The binder covers a patch of helices, strand and connecting loops in the C-terminal part of a cytokinin riboside 5'-monophosphate phosphoribohydrolase from Muribaculaceae. It is an antibody Fv, and its residues are marked heavy or light and numbered sequentially along each chain. All structures and binding outcomes here come from computer prediction, not experiment.

Target: MMRIAVYCSSRDHLAPQYENAATALGQWIGSHGYTMVYGGVKSGLMHTVAQAAHESGGKLLGVVPARFVERTDPLVDRVINCHDLGDRKTIMMDNADLFVVLPGGLGTIDEWISTLSQLIVNDGDRRSIVVVNIDGIYDHQLAQLEATAHSVFARGKHIDMSIAVDNIEEMNVQLEKVSNDYEK

Starting design: VH: EVQLVESGGGVVQPGGSLRLSCVASGFTFRSHNMNWVRQAPGKGLEWVAFVIRYGGIKYYAESVRGRFTISRDDSKNTVFLQMDSLRPEDTAIYYCAKLASSLDRGLSTFIFQHWGQGTLVTVSS VL: QSALTQPASVSGSPGQSITISCTGTSSDVGDLEYVSWYRQHPGEAPKAIIFDVSKRPSGISNRFSGSKFGNTASLTISGLQAEDEADYYCAAHDPESGWLFGGGTKVTVL

This is the structural model for those sequences.
């Protein structure tokens, strides 16, 4: 049973293309009967993806810091309480087989890069990060990662771990490929 | 099926200019780094230039720096090589080459995964 | 700046194993963690046969294997066959020089 960590914006009232990507991801997770691991808070894309996964048959694991316990999404099947945002990232990573980055801001980018950094230091870790790059919102971050890989500071390993997709159709193709590799 | 089709080669005098094009199909072009690699007659492979995905930071071999310009147009799935101040030692078959990307699961971004058939550039008086 | 050195030629009889070396000329090029190997038959474009030192792309025979020790990468072709007669190039990435190709090795099947 595969576990999918989702990093995304908690902001409400985002443009439809961002909401559609979150819905599509949730539907993919739920239709496969997988577990979604997420921040566990009822707002923004975080709730949108959770709702779609729940309605499609998935299980929800929320990782909720003590300061946000009262904002816990009522859809979660299980809650792991943690101390702070740093602890939350560690717990989410320890409970996932795949990471998906939906549209978001600094906090989402922090979760993405923190995950990537941890995967790099573990040579045996083969987990992937799927980055859903709707409207090219992550183009500059992806370009920076590429430039670093071609510098004296890195050897390109982190590029191989971040799979950037431009739209929902590409997301679904790559998610299915990663899912098939996991079940081998 | 991935295809890379080079064009724009020909015969030019020293000091002249040529513009090579490489039209790509069968993959998500904007998500892949693109290269030009050349091979002088009877010689080995020599990397020429490289443009990264997503806004196109560019890298050049020392032998062509300041004379050649690589560029890409993601809306046309095309990479270009503008060659100025051509010299006889630039005579070669020029290959367009695609690096693998993370979309190509199980491969690294350091492999020249697919190559075109090349276009011949001859610099002679 | 650094270069990759390969022998100019290697030969073997059908069924034998041969090994082609690729040696970096300085410590900056000696990090061959992402070395790749390409085969080129006459009149054709190169084709990738090994990447990341020892991994094979899909469709490449397990007769091709790669390894690295120190500043030298090696390509081994076991069970040598007539179609293995070609030019073989190693390649590595150097942050300051870009991609570097070795000078190529002509493999002859006797």
């Amino acid at each position: 049973m595969m576990r999918i960590a989702v990093y995304c914006s908690s902001r409400d009232h985002l443009a439809p293309q961002y909401e559609n990507a979150a819905t599509a991801l949730g539907q993919w997770i739920g239709s496969h009967g997988y577990t979604m691991v997420y921040g566990g808070v009822k707002s923004g894309l975080m709730h949108t993806v959770a709702q779609a996964a729940h309605e499609s048959g998935g299980k929800l694991l929320g990782v909720v810091p003590a300061r946000f316990v009262e904002r816990t999404d009522p859809l979660v099947d299980r809650v792991i309480n943690c101390h702070d945002l740093g602890d939350r990232k560690t717990i989410m990573m320890d409970n996932a087989d795949l990471f998906v980055v939906l549209p978001g801001g600094l906090g989402t980018i922090d979760e993405w890069i923190s995950t990537l950094s941890q995967l790099i230091v573990n040579d045996g870790d083969r987990r992937s990060i799927v980055v859903v790059n709707i409207d090219g919102i992550y183009d500059h971050q992806l370009a920076q990662l590429e430039a670093t890989a071609h510098s004296v500071f890195a050897r390109g390993k982190h590029i191989d771990m971040s799979i950037a997709v431009d739209n929902i159709e590409e997301m679904n193709v790559q998610l299915e490929k990663v899912s098939n590799d996991y079940e081998k | 099926e991935v295809q890379l089709v080079e064009s724009g080669g020909g015969v030019v005098q020293p000091g002249g200019s040529l513009r090579l094009s490489c039209v790509a199909s069968g993959f998500t072009f904007r998500s892949h780094n693109m290269n030009w690699v050349r091979q002088a007659p009877g010689k080995g492979l020599e990397w020429v230039a490289f443009v990264i995905r997503y806004g196109g930071i560019k890298y050049y071999a020392e032998s062509v720096r300041g004379r050649f310009t690589i560029s890409r147009d993601d809306s046309k799935n095309t990479v270009f090589l503008q060659m100025d101040s051509l010299r006889p030692e630039d005579t070669a078959i020029y290959y367009c080459a695609k690096l693998a990307s993370s979309l190509d699961r199980g491969l690294s971004t350091f492999i020249f995964q697919h190559w075109g058939q090349g276009t011949l550039v001859t610099v002679s008086s | 700046q650094s270069a990759l050195t390969q022998p100019a030629s290697v030969s073997g009889s059908p069924g034998q194993s041969i090994t082609i070396s690729c040696t970096g000329t300085s410590s900056d090029v000696g990090d061959l963690e992402y070395v790749s190997w390409y085969r080129q038959h006459p009149g054709e474009a190169p084709k990738a046969i090994i990447f990341d030192v020892s991994k094979r792309p899909s469709g490449i025979s397990n007769r091709f294997s790669g390894s690295k020790f120190g500043n030298t990468a090696s390509l081994t072709i076991s069970g040598l066959q007539a179609e293995d007669e070609a030019d073989y190039y190693c390649a590595a990435h150097d942050p300051e020089s870009g991609w570097l190709f070795g000078g190529g090795t002509k493999v002859t099947v006797l």

The starting design is the first lead, and each step edits the current lead and is compared with it.

## Step 1: three loops

Heavy N33Y + heavy I52L + light D31Y reduces predicted binding. Heavy Y33 (CDR-H1) and L52 (CDR-H2) keep touching target E146 and add H150, but light Y31 (CDR-L1) gives up a salt bridge to target R155. Heavy-chain contacts with target D139, S162 and Q174 also disappear, so no single edit can be blamed. The lead stays.

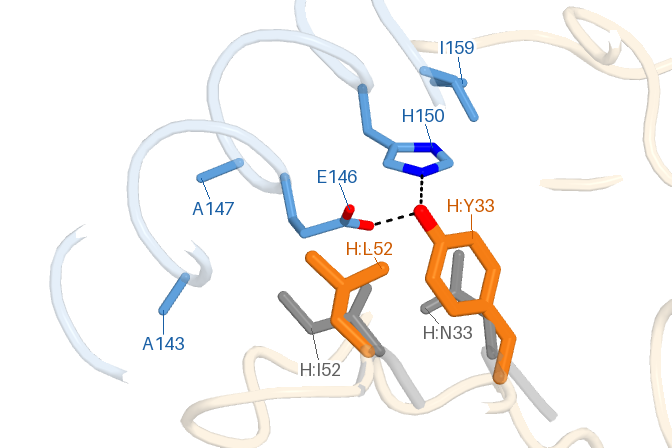
Heavy N33Y + I52L near target E146 and H150, with old side chains gray, new ones orange and target residues blue. Only one of the repeated predictions is pictured each time, with dashes for its possible hydrogen bonds; the text follows the consensus of the predictions, so the two can differ.

## Step 2: heavy 54, 103 and 105

With heavy Y54G + L103V + R105D, predicted affinity falls sharply, and the variant is dropped. It has no reliable modelled placement. In the lead, heavy Y54 rests on target D139 and L142, heavy L103 on Q174, and heavy R105 bonds to S128 and D181. Lost packing and an acid facing target D181 could both contribute.

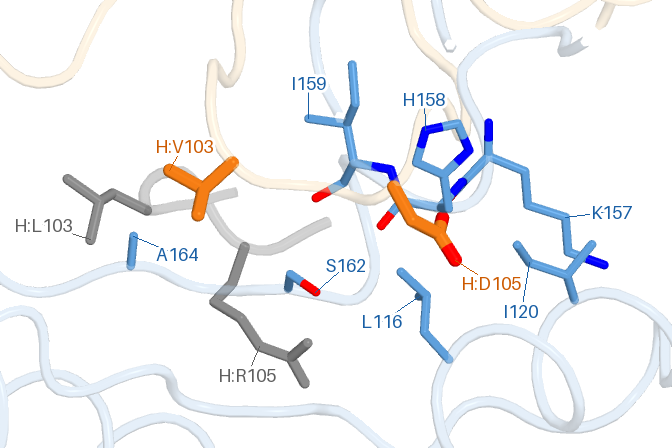
Heavy L103V + R105D overlaid on the lead's pose, with target I159, S162 and A164.

## Step 3: heavy 103

Heavy L103Q improves predicted binding and is carried forward. The CDR-H3 leucine lies against target Q174, whereas glutamine hydrogen-bonds to the backbone of target A164. An amide plausibly suits this strand because it can satisfy an exposed backbone group, which leucine cannot. Light Y34 also gains contact with target G156.

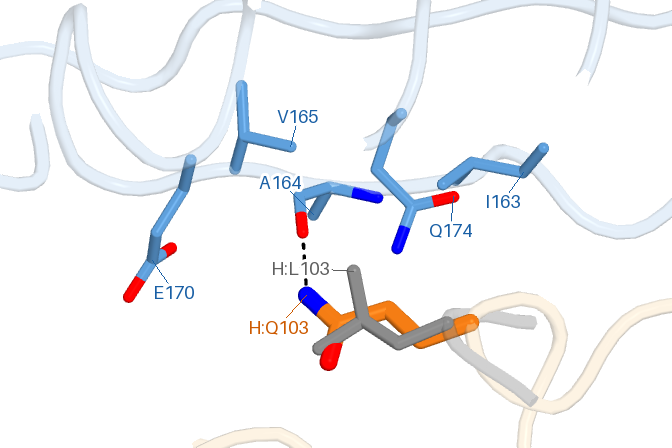
Heavy L103Q beside target A164, E170 and Q174.

## Step 4: heavy 53, 57 and 105

Heavy R53Y + I57Y + R105T is a much poorer predicted binder and is not kept. The model cannot dock it with confidence. The edits remove the salt bridges from heavy R53 to target E146 and from heavy R105 to target D181, a likely cost, though the bulkier heavy Y57 near target A147 may matter too.

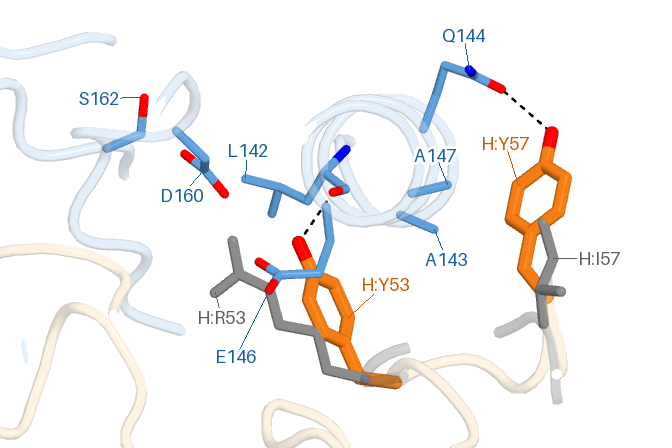
Heavy R53Y + I57Y near target A143, E146 and A147.

## Step 5: heavy 30

Heavy R30K is predicted to diminish binding greatly, so arginine stays. In CDR-H1 it forms salt bridges with both target D139 and D166, while lysine holds only D166. Charge alone seems insufficient: the broad guanidinium group can span acids that a compact amine apparently cannot.

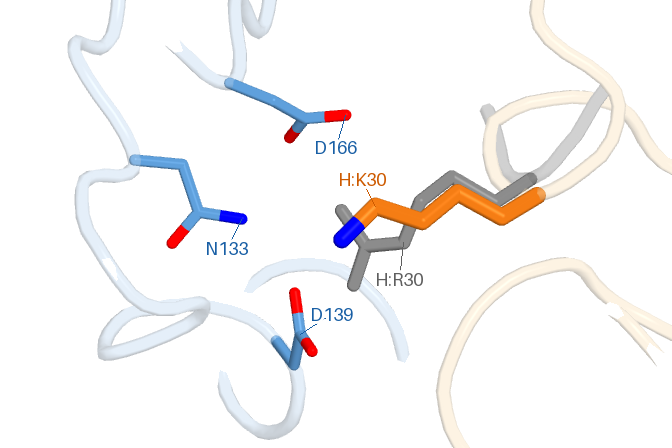
Heavy R30K between target D139 and D166.

## Step 6: heavy 30, 53 and 105

Heavy R30S + R53L + R105Q ranks far worse and is set aside. No trustworthy complex emerges. The replaced arginines pair with target D139 and D166, E146, and D181 respectively, so neutralizing them probably removes much of the attraction to this acidic surface.

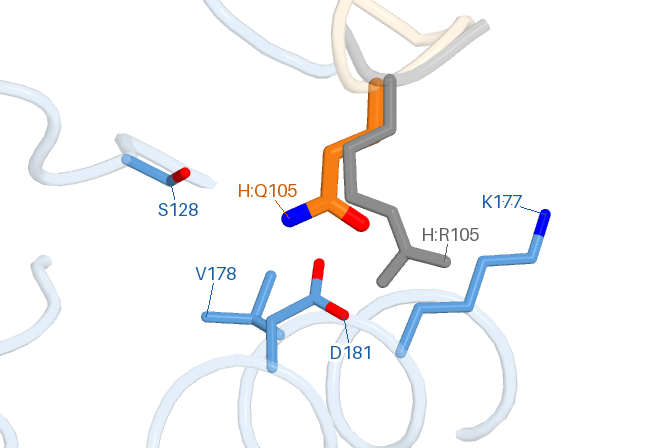
Heavy R105Q overlaid on the lead's pose, with target S128, K177 and D181.

## Step 7: position 31 of each chain

Predicted affinity rises with heavy S31H + light D31R, and both edits join the lead. Neither old residue has a stable contact in the preceding lead. Heavy H31 now hydrogen-bonds to target E170, and light R31 to the backbone of target A149 and S151. Longer hydrogen-bond donors seem to reach unused acceptors, though the credit cannot be divided between them.

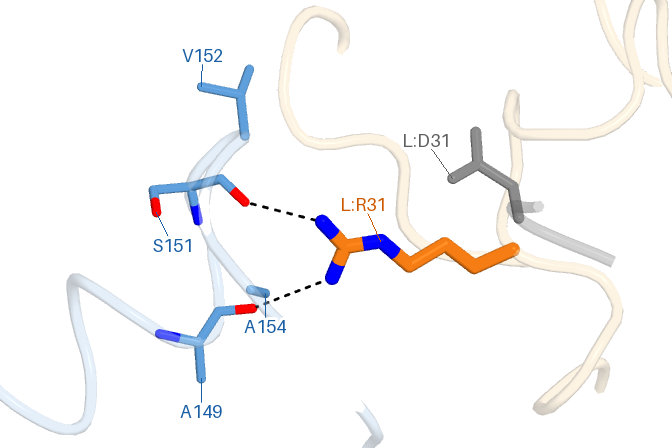
Light D31R beside target A149 and S151.

## Step 8: light 34

Light Y34R leaves predicted binding essentially unchanged. The CDR-L1 tyrosine lies along target G156 and K157 and bonds to the K157 backbone. Arginine instead finds the target R155 backbone and a salt bridge with D160, while light R31 loses its backbone bonds. Gains and losses appear to cancel, and tyrosine stays.

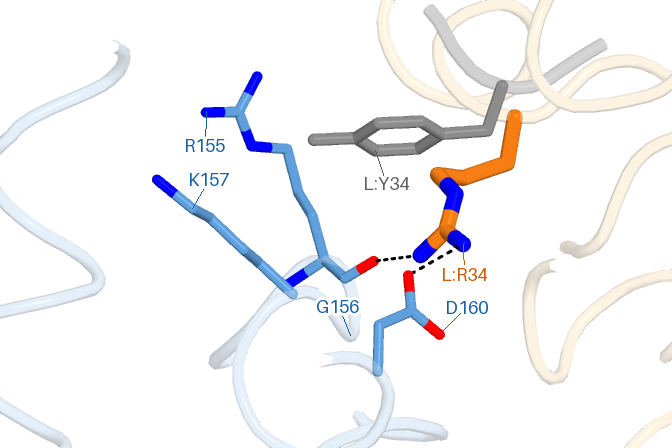
Light Y34R near target R155, G156, K157 and D160.

## Step 9: heavy 52

Heavy I52T is a better predicted binder and becomes the current lead. Threonine keeps contact with target E146 but leaves A143. Nearby, heavy R53 gains a bond to the target I159 backbone, and heavy I57 and Y59 settle on target A147 and H150, although light R31 loses its backbone bonds. The smaller side chain may let CDR-H2 seat better against the helix.

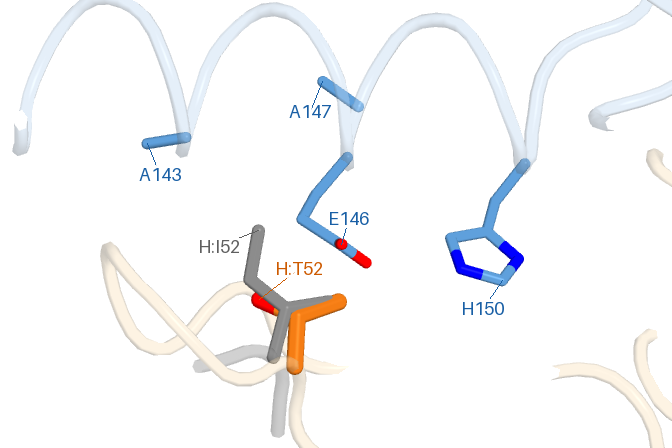
Heavy I52T facing target A143 and E146.

## Step 10: light 96

Light E96D ranks about level with the lead and is not adopted. The CDR-L3 glutamate only grazes target V152. The variant adds a hydrogen bond to target H150, but between backbones, which suggests that neither acidic side chain contributes much.

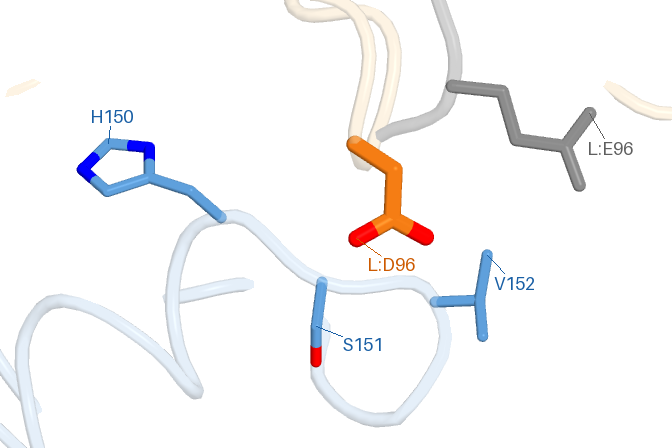
Light E96D near target H150 and V152.

## Step 11: light 93

Predicted binding is unchanged by light H93R, so the lead stands. Both CDR-L3 side chains lie against target H150 and hydrogen-bond to it, and the added charge finds no acidic partner. At target K157, a new salt bridge from light D52 may offset a lost bond from light Y34.

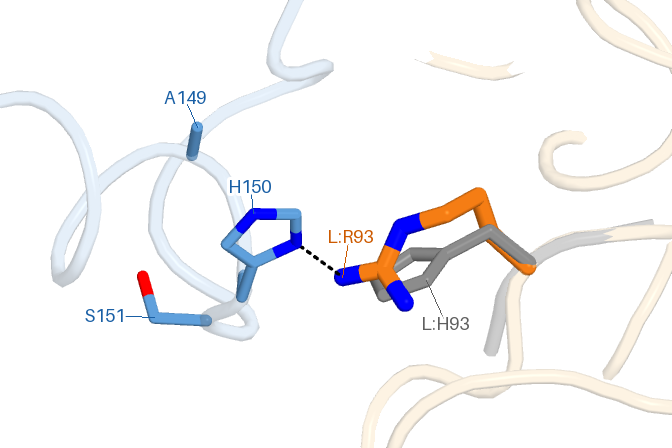
Light H93R beside target H150.

## Step 12: heavy 28, 30 and 108

Heavy T28I + R30K + S108F lowers predicted affinity and is discarded. The larger hydrophobic residues add contact, heavy I28 with target E170 and heavy F108 with target H158 and M161. Heavy K30 again misses target D139, and step 5 makes it the likeliest cause.

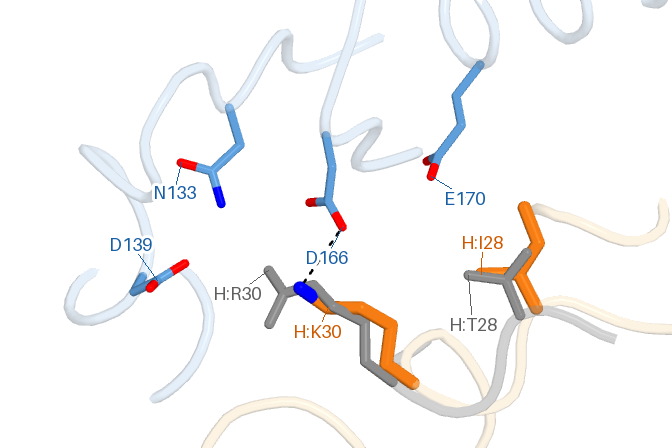
Heavy T28I + R30K near target D139, D166 and E170.

## Step 13: heavy 53 and 108

For heavy R53Y + S108T, predicted binding is greatly reduced, and neither edit is kept. Heavy 108 only brushes target D160 as either residue. Heavy Y53, however, loses arginine's salt bridge to target E146 and its bond to the I159 backbone, making it the stronger suspect. The salt bridge from heavy R30 to target D139 goes as well.

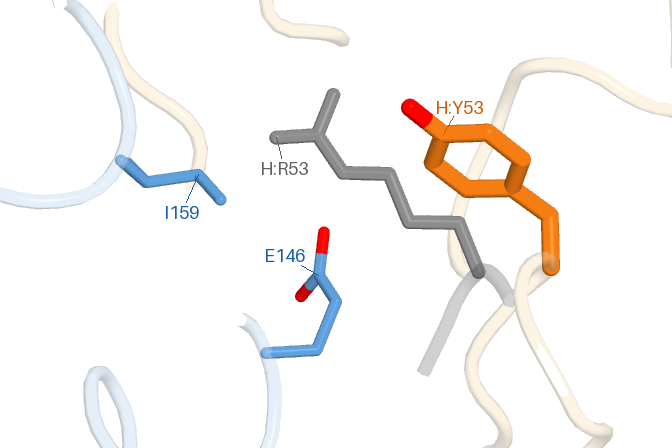
Heavy R53Y near target E146 and I159.

## Step 14: heavy 55, heavy 99 and light 93

Heavy G55L + heavy L99N + light H93Y is predicted to boost binding, and all three edits are carried forward. Where glycine hardly reaches target A143, heavy L55 covers D139, H140 and A143. Light Y93 stays against target H150 and bonds to its backbone. Heavy 99 has no lasting target contact before or after. The added helix coverage is an appealing explanation, but it is not tested alone.

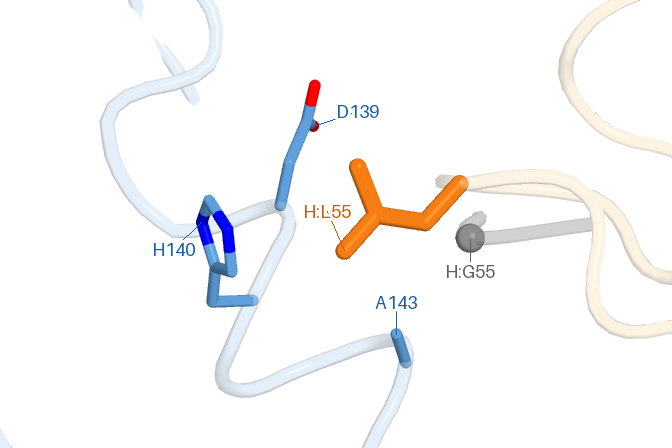
Heavy G55L against target D139, H140 and A143.

## Step 15: heavy 50, 54 and 103

Heavy F50Q + Y54W + Q103I ranks worse, leaving the lead in place. Heavy Q50 trades aromatic packing on target H150 for a hydrogen bond, and heavy W54 keeps target L142 but exchanges A164 for D139. Heavy I103 touches target Q174 yet cannot reproduce glutamine's bonds to E170 and the A164 backbone. That loss fits step 3, although any of the edits could contribute.

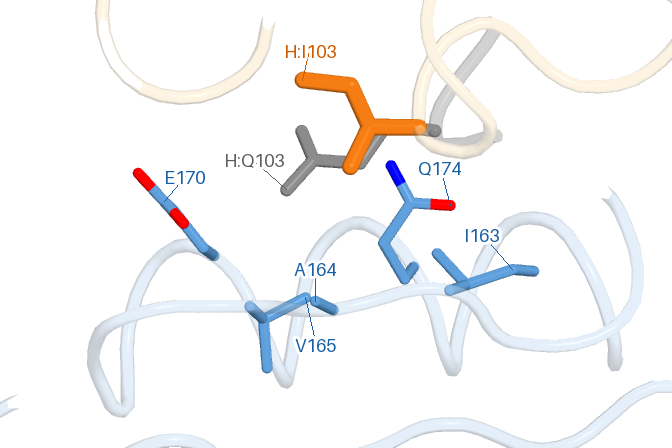
Heavy Q103I near target A164, E170 and Q174.

## Step 16: heavy 54

Heavy Y54M is a poorer predicted binder, so tyrosine remains. Its ring spans target L142 and A164, while methionine touches only L142, and heavy H31 loses its bond to target E170. A flat, rigid side chain of tyrosine's size probably fits between helix and strand better than a flexible one.

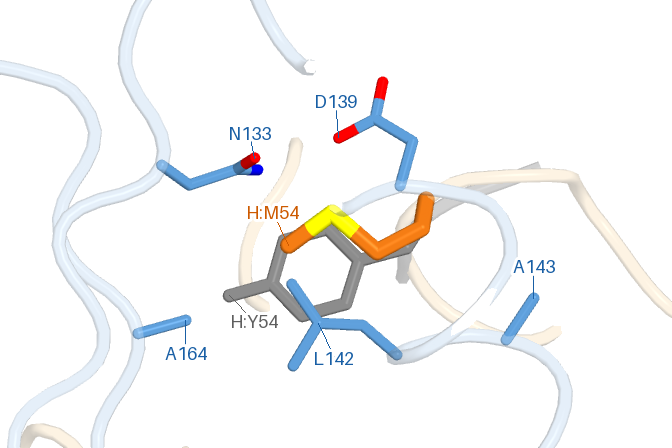
Heavy Y54M between target L142 and A164.

## Step 17: heavy 30

Predicted affinity falls with heavy R30L, and the edit is not kept. Leucine cannot form the salt bridges to target D139 and D166 and scarcely reaches D166. Heavy Y54, L55 and S102 also lose contacts, suggesting that the arginine helps position the other loops.

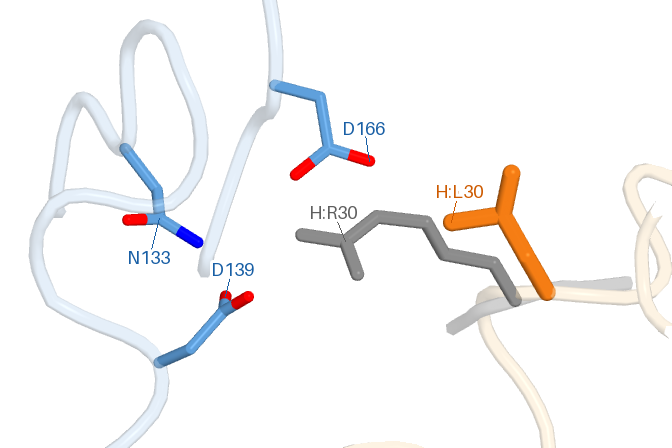
Heavy R30L near target D139 and D166.

## The resulting design

The best design overall is the lead from step 14, carrying heavy S31H + I52T + G55L + L99N + L103Q and light D31R + H93Y. It ranks far better than the start, and its interface is modelled with confidence.

Final design: VH: EVQLVESGGGVVQPGGSLRLSCVASGFTFRHHNMNWVRQAPGKGLEWVAFVTRYLGIKYYAESVRGRFTISRDDSKNTVFLQMDSLRPEDTAIYYCAKNASSQDRGLSTFIFQHWGQGTLVTVSS VL: QSALTQPASVSGSPGQSITISCTGTSSDVGRLEYVSWYRQHPGEAPKAIIFDVSKRPSGISNRFSGSKFGNTASLTISGLQAEDEADYYCAAYDPESGWLFGGGTKVTVL

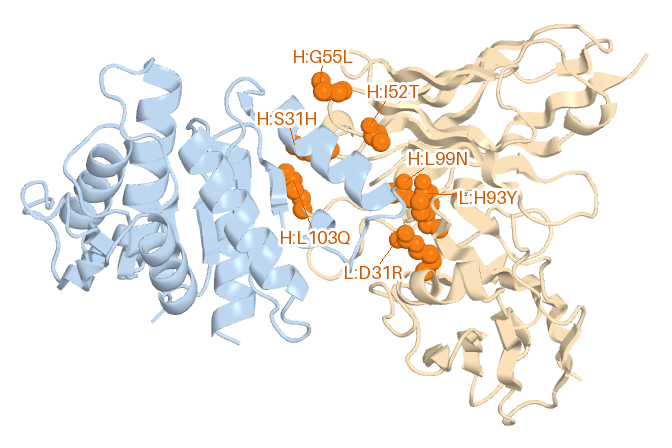
The whole final complex, with the target pale blue, the binder pale orange and side chains that differ from the start as orange spheres.

## What this target wants

The predictions favor arginines facing the target's acids: heavy R30 at D139 and D166, heavy R53 at E146, and heavy R105 at D181. The evidence is firmest for heavy R30, since the others change only alongside further edits.

Around these, they favor glutamine at heavy 103 for the target A164 backbone, tyrosine at heavy 54 across target L142 and A164, and the small threonine at heavy 52. Heavy H31, heavy L55, light R31 and light Y93 have support only as parts of combinations. Heavy F50, Y59 and F110 join light Y93 in an aromatic cluster around target H150, while the single edits at light 34, 93 and 96 make little predicted difference.

The models argue against removing the heavy-chain arginines, using even lysine at heavy 30, returning heavy 103 to a hydrophobic residue, or replacing the ring at heavy 54 with methionine. Extra contacts are unlikely to repay a broken anchoring salt bridge.